# An antibody Fv against a Lachnospiraceae ubiquitin-like domain-containing protein

The target was a ubiquitin-like domain-containing protein from Lachnospiraceae.

Target sequence: MIVLTICTEYNNGKIDVSVKPEQRIRDVLDILNDNSALTLEVPPEGISVRSWRQKTYVNPYLTFKQAGIRHGDRLTVM

Starting Fv, numbered sequentially along each chain: VH: QITLKESGPTLVKPTQTLTLTCTFSGFSLSTRGIHASWIRQPPGKALEWLASIAEKGVKSYNPSLKSRLTVTKDTSKNQVVLTMTNMDPVDTATYYCARAYNGAFDYWGQGTLVTVSS VL: DIQMTQSPSSLSTSVGDRVTITCRASQDISDGLAWYQQKPGKAPKLLIYDADSLQSGVASRFSGSGSGTDFTFTISSLQPEDVATYFCQQHYNPPRTFGQGTKLEIK

Structure prediction before any mutation:
């Protein structure tokens, strides 16, 4: 399990989540949106995800491990 | 040649609605991470972010002003429009449109001074 | 909202001097800080983003450092054209907020 901060810049959404490194980023975002823990303004397949530490966009179809996401990382959804 | 230019009224009466247009060239609002933004600066005071609109049309607003603000875009005209309702003399400021890239404002228009008075 | 506090509020120094301006955030903003230059009657110009990254086309005498809550902006050798007001801005958490500025003058 790794703990991440996931935020949406446009509606001040922010949540700390515990994820398995083997989960796909978009699947976690889909779950958070479906249970209203984080409100996405567009469908998960239409979003962009940026890593604060890496200073670049990550492919949301990858797992957290494949995308090189680490414990304590911050992801911005837009 | 990235350019942004603000246009609209320079004098507005209290309670009226302000509408400002930003016309831009040299970049696309469809580029990932690019937002068009509105920022104001009262005379002699700090800058205050008002609103942004992202490449997919998602809007964000300063929470302290959200009930008074609307931002829209017209991609066919390369324009972004800010509407601010119920203007008051304290809203007198220079209004800028700017391009945001990853949260920092890398290109700005010249600004337009809007005076709110009777 | 994250408050940004700049120091000093004004500064007067000589051409060729090293200038240092500080910015403190009310909470941890990682490296999410930008610095702007604004000359009278003009729009701000971005100089530094991500605390220490120089914007394209900006002179190398400008630099930034810091992380967390404490940030420093430096002009290594002041030039006459650097007379301006300088602002920090956090771009880590919405709403984006600005410092109140430091006015820089030549003696």

Every structure was computed, and every effect came from comparing predicted interfaces rather than from measurement.

## VH CDR-H1 and the surface around target Y57

The first mutant combined VH R32Q with VL R96D and, relative to the starting reference, greatly weakened the predicted association. VH R32 had rested against target S48 and Y57, while VL R96 in CDR-L3 had formed a salt bridge with target E9. The mutant could not be placed reliably on the target. An aspartate facing that glutamate would plausibly repel it, but neither swap was tested alone.

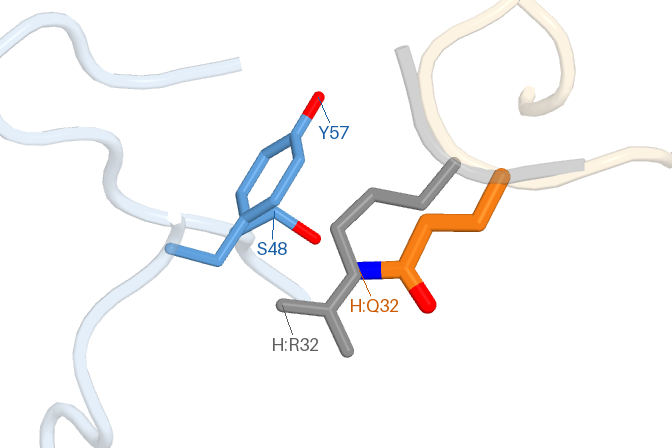
VH R32Q is overlaid on the reference pose near target S48 and Y57, with the old side chain gray, the new one orange and target residues blue. Each close-up shows one of several predicted models, with close polar atoms joined by dashes; a bond that most other predictions lack is treated as absent in the text.

With VH R32Y and VH N102D, the modelled interaction suffered. The tyrosine kept the arginine's packing against target S48 and Y57, and in CDR-H3 the aspartate replaced a hydrogen bond to target R50 with a salt bridge. These reasonable-looking contacts did not explain the loss.

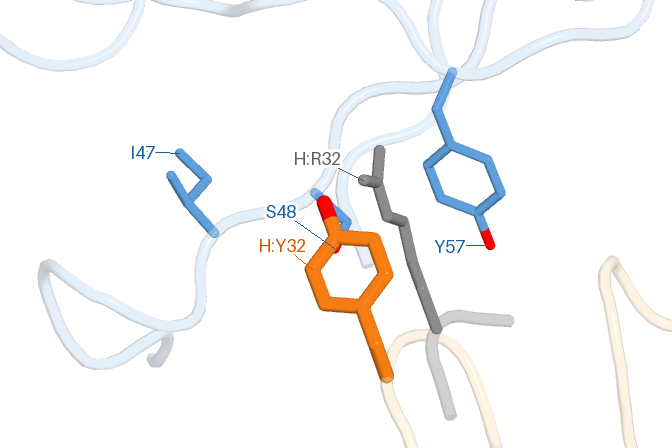
VH R32Y is shown beside target I47, S48 and Y57.

For VH R32M with VH G33Y, the computed verdict was roughly neutral for binding. The methionine made no lasting contact, but the tyrosine took over the packing against target S48 and Y57. The glycine's backbone hydrogen bond to target Y57 disappeared. Elsewhere, VL S30 gained packing against target W52 and VH V58 left target E41. Gains and losses may have cancelled, and the reference was retained.

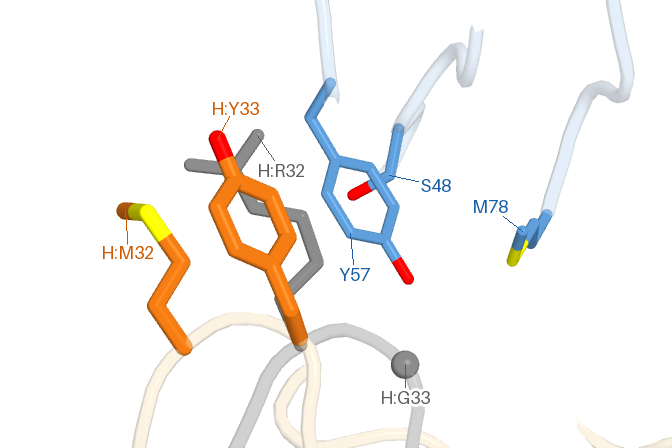
VH G33Y and VH R32M are shown with target S48, Y57 and M78.

## CDR-H2, the VL loops and target E9

VH K56R, within CDR-H2, was predicted to strongly disfavor binding. The lysine had only grazed target G46, yet the arginine mutant had no dependable pose. So slight a contact offered no explanation for the cost of a swap that preserved charge.

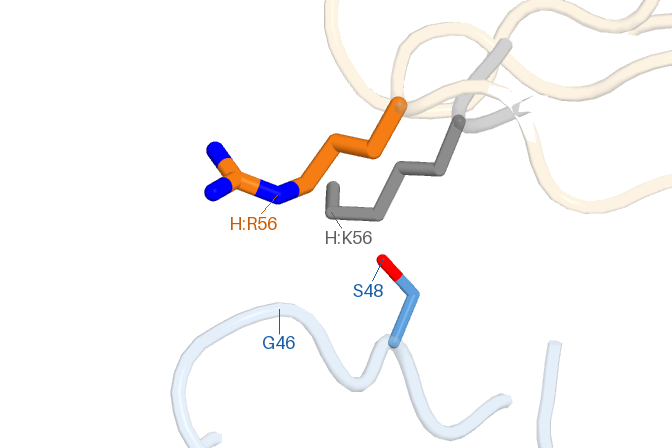
VH K56R is shown near target G46 and S48.

VL R96Y likely disfavored complex formation, by a large predicted margin. It removed the arginine that had lain against target E9 and paired with its charge, and the binding pose became uncertain. This single swap suggested that a bulky, neutral ring could not stand in for the positive charge.

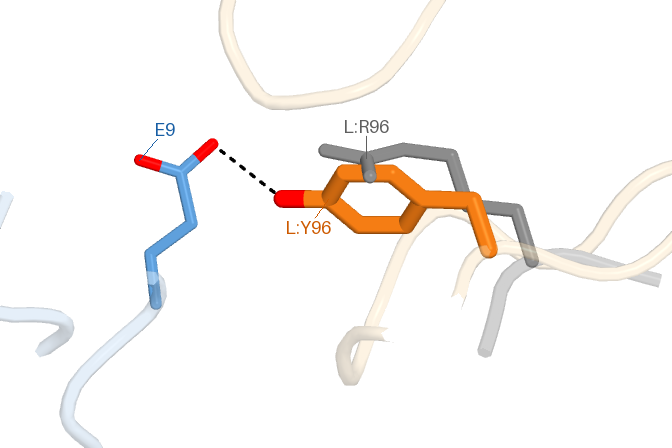
VL R96Y is shown with target E9.

In models of the complex, the mutant carrying VL D50P and VL R96T bound far less favorably than the reference. The original residues had made salt bridges, from VL D50 in CDR-L2 to target K55 and from VL R96 to target E9. Neither replacement could do so, and no trustworthy pose emerged. Proline may also have strained its loop, although losing VL R96 was common to all the poorly placed VL mutants so far.

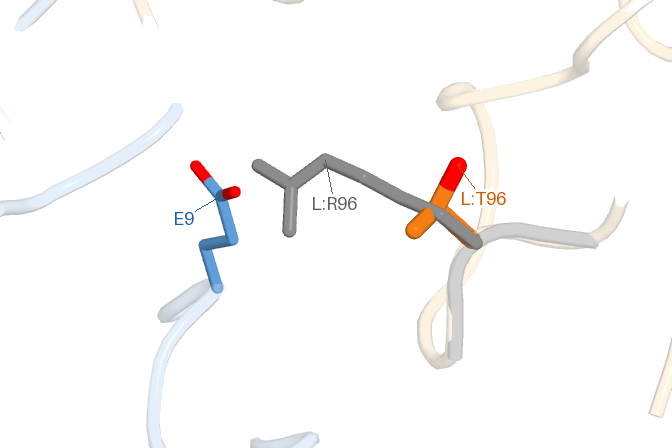
VL R96T is overlaid on the reference pose beside target E9.

## The surfaces around target M78, W52 and Y10

Relative to the reference, VH A54Y with VL H91Y strengthened the predicted association. In CDR-H2, the alanine had made no steady contact, whereas the tyrosine hydrogen-bonded to target E9 and leaned on target M78. In CDR-L3, the histidine had only brushed target W52, whereas its replacement packed against it.

Neighbors adjusted too. VH E55 gained a hydrogen bond to target S48, and VH K56 reached target E45 and the I47 backbone, while VH R32 lost target S48 and VH V58 lost target E41. Both tyrosines plausibly filled unused space, but their contributions could not be separated. This mutant became the reference.

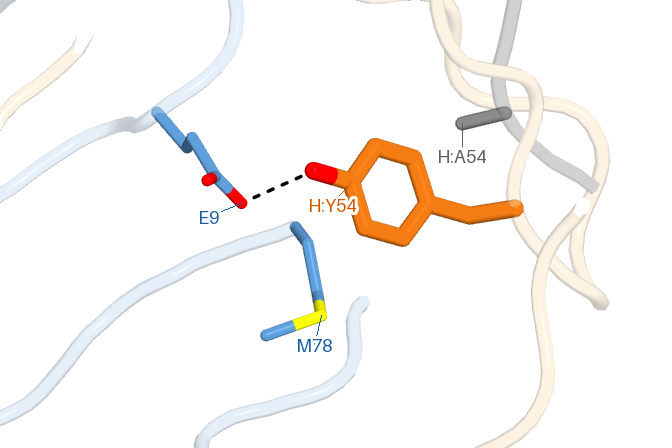
VH A54Y is shown with target E9 and M78.

With VL Y92G, the modelled interaction suffered severely. This CDR-L3 tyrosine had packed against target W52 and R74, and its backbone had hydrogen-bonded to the latter. The glycine mutant could not be positioned with confidence. Removing the ring probably cost a broad packing surface, and glycine may also have loosened the loop.

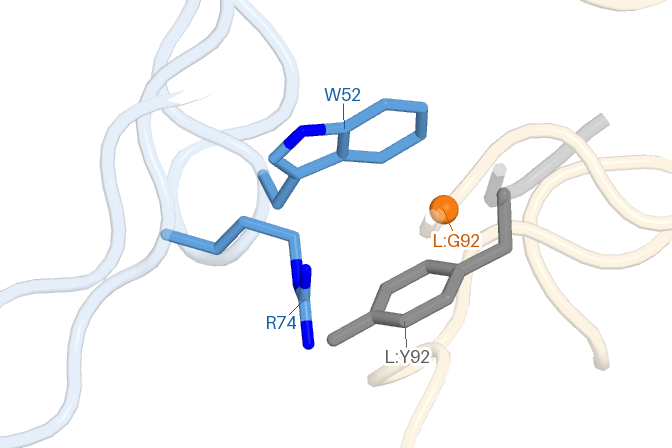
VL Y92G is shown with target W52 and R74.

For VH S60F with VH Y61F, the computed verdict was strongly destabilizing for binding. In CDR-H2, the serine had hydrogen-bonded to the backbone of target E9 and sat against target Y10, which VH Y61 scarcely reached. No reliable pose was found. Crowding by a ring in place of the small serine was a plausible cause, though that swap was not isolated.

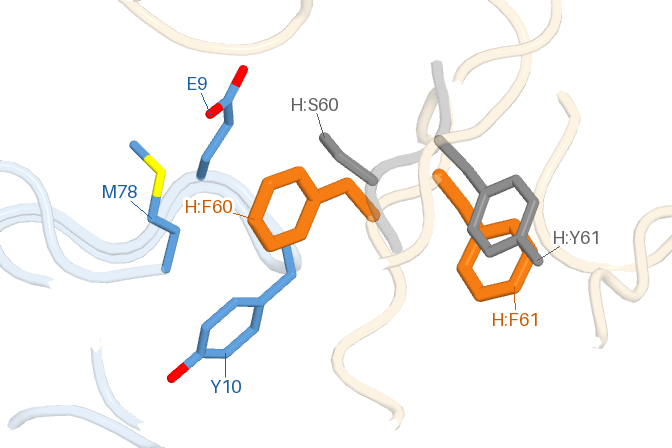
VH S60F and VH Y61F are shown with target E9, Y10 and M78.

VH Y61L and VL D31V, within CDR-H2 and CDR-L1, were predicted to disfavor binding. The leucine gave up a marginal contact with target Y10. The valine touched target K55 but could not reproduce the aspartate's salt bridge to it or its hydrogen bond to target W52. The pose also shifted: among other changes, VH Y54 exchanged target M78 for Y10, and VH E55 lost its bond to target S48. The lost polar contacts may have outweighed the new packing.

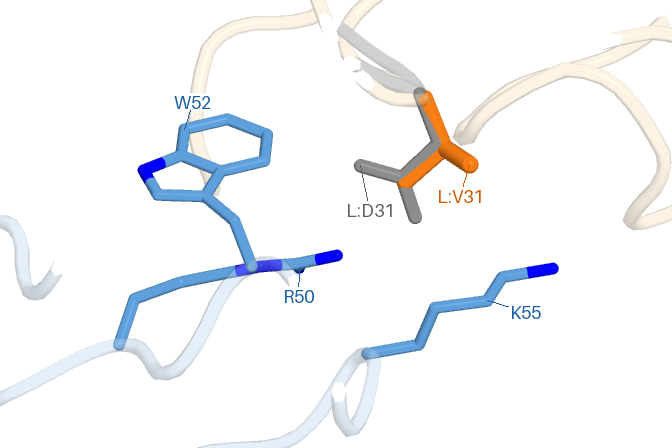
VL D31V is shown with target R50, W52 and K55, with the reference binder overlaid on the new pose.

VH A100I with VL Y92F likely favored complex formation, according to the prediction. In CDR-H3, the isoleucine just reached target E9, where the alanine had made no lasting contact. The phenylalanine kept the packing against target W52 and R74 without the backbone hydrogen bond, suggesting that the ring mattered more than the tyrosine hydroxyl.

The pose shifted, bringing VH H35 onto target S48 and M78 and VH Y54 onto target Y10. VH R32 left target Y57, and VH K56 left target E45 and I47. The gain may have come from this reseating, and could not be assigned to either swap. Both were carried into the new reference.

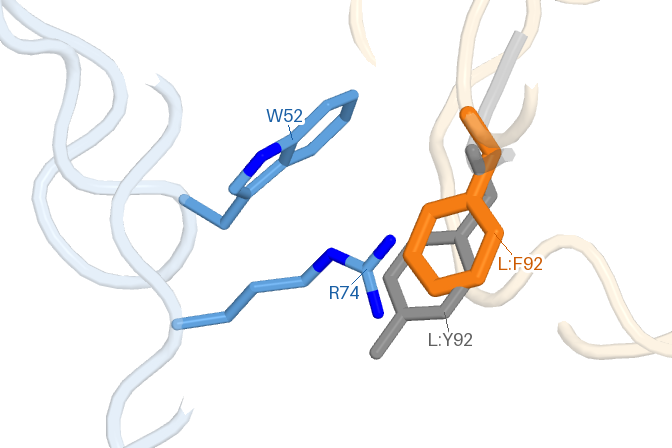
VL Y92F is shown with target W52 and R74.

## Target R50 and the loop from L40 to I47

Modelled on this reference, the mutant with VH R32Y and VH N102D bound less favorably. The tyrosine traded the arginine's hydrogen bond to the target I47 backbone for packing against target Y57. The asparagine had hydrogen-bonded to target R50, K55 and Y57, whereas the aspartate made only a salt bridge to target R50. One charge pair may have been a poor exchange for that network, although the two swaps again came together.

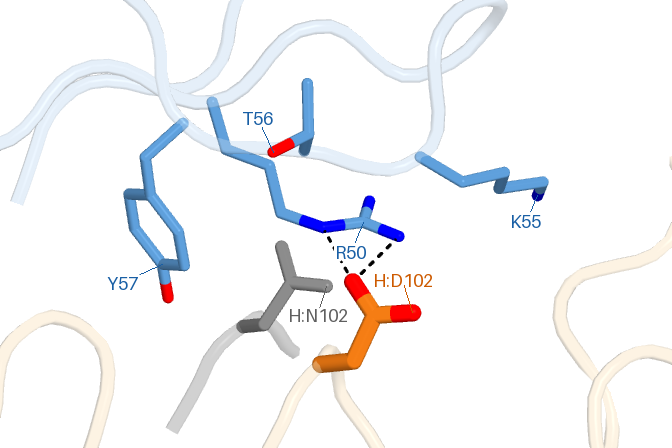
VH N102D is shown with target R50, K55, T56 and Y57.

Relative to the same reference, VH K56R greatly strengthened the predicted association. The lysine had simply rested against target V42 and G46. The arginine kept those contacts, added packing against target Y10 and I47, and hydrogen-bonded to target Y10 and the backbones of target L40, V42 and M78. Its neighbor VH E55 moved from target S48 to G46.

Arginine's flat guanidinium group can donate several hydrogen bonds at once, which suits a cluster of backbone carbonyls. The same swap had been very costly in the starting design, so the intervening swaps probably brought this site within its reach. The mutant became the reference.

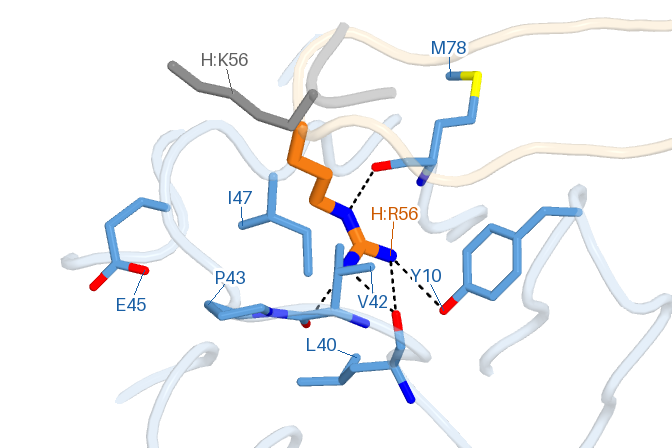
VH K56R is shown with target Y10, L40, V42, I47 and M78.

With VH E55T and VL D50N, the computed interaction suffered heavily. The threonine lost the glutamate's contact with target G46. The asparagine stayed against target K55 but reduced the salt bridge with target R50 to a hydrogen bond. VH R56 and VH N102 also lost bonds to the target backbone, at M78 and Y57 respectively. Losing a negative charge beside two basic target residues was a plausible cause, but the VH swap may have contributed.

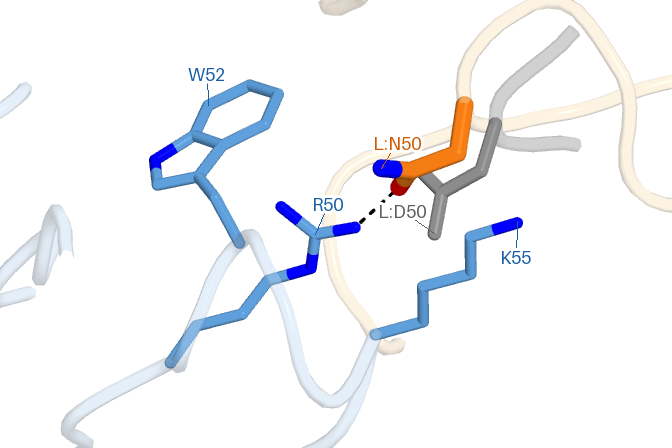
VL D50N is shown with target R50, W52 and K55.

For VH N102Q alone, the predicted verdict was strongly destabilizing for binding. The residue's backbone still bonded to target R50 and Y57. Its side chain, however, lost hydrogen bonds to target R50 and the K55 and Y57 backbones, instead bonding to target T56 and lying against Y57. VH R56 also lost its bond to target V42. One extra methylene apparently carried the amide out of register with its partners.

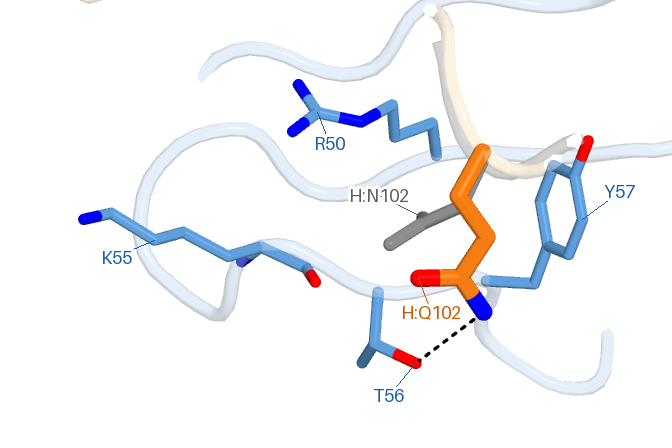
VH N102Q is shown with target R50, K55, T56 and Y57.

## The whole interface

The best design carried VH A54Y, K56R and A100I with VL H91Y and Y92F. It was predicted to bind far more favorably than the start, with a confidently modelled interface.

Final Fv: VH: QITLKESGPTLVKPTQTLTLTCTFSGFSLSTRGIHASWIRQPPGKALEWLASIYERGVKSYNPSLKSRLTVTKDTSKNQVVLTMTNMDPVDTATYYCARIYNGAFDYWGQGTLVTVSS VL: DIQMTQSPSSLSTSVGDRVTITCRASQDISDGLAWYQQKPGKAPKLLIYDADSLQSGVASRFSGSGSGTDFTFTISSLQPEDVATYFCQQYFNPPRTFGQGTKLEIK

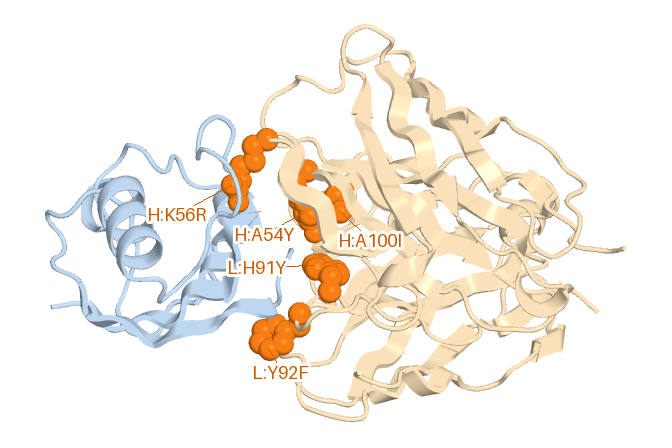
The final complex is shown with the target pale blue, the binder pale orange and the side chains that differ from the start as orange spheres.

The predictions favored an interface carried by CDR-H2, CDR-H3 and the VL loops. Around target E9, Y10 and M78, they favored tyrosine at VH 54, a small polar residue at VH 60 and arginine at VL 96. Arginine at VH 56 suited the target loop from L40 to I47, but only with the other retained swaps present. Target W52 and R74 were best met by aromatic rings at VL 91 and 92, and target R50 and K55 by asparagine at VH 102 and aspartate at VL 50.

The predictions argued against replacing VL R96, stripping the ring from VL 92 or lengthening VH N102. Paired swaps also cautioned, less conclusively, against bulk at VH 60, an acid at VH 102 and removal of the acids at VL 31, VL 50 and VH 55.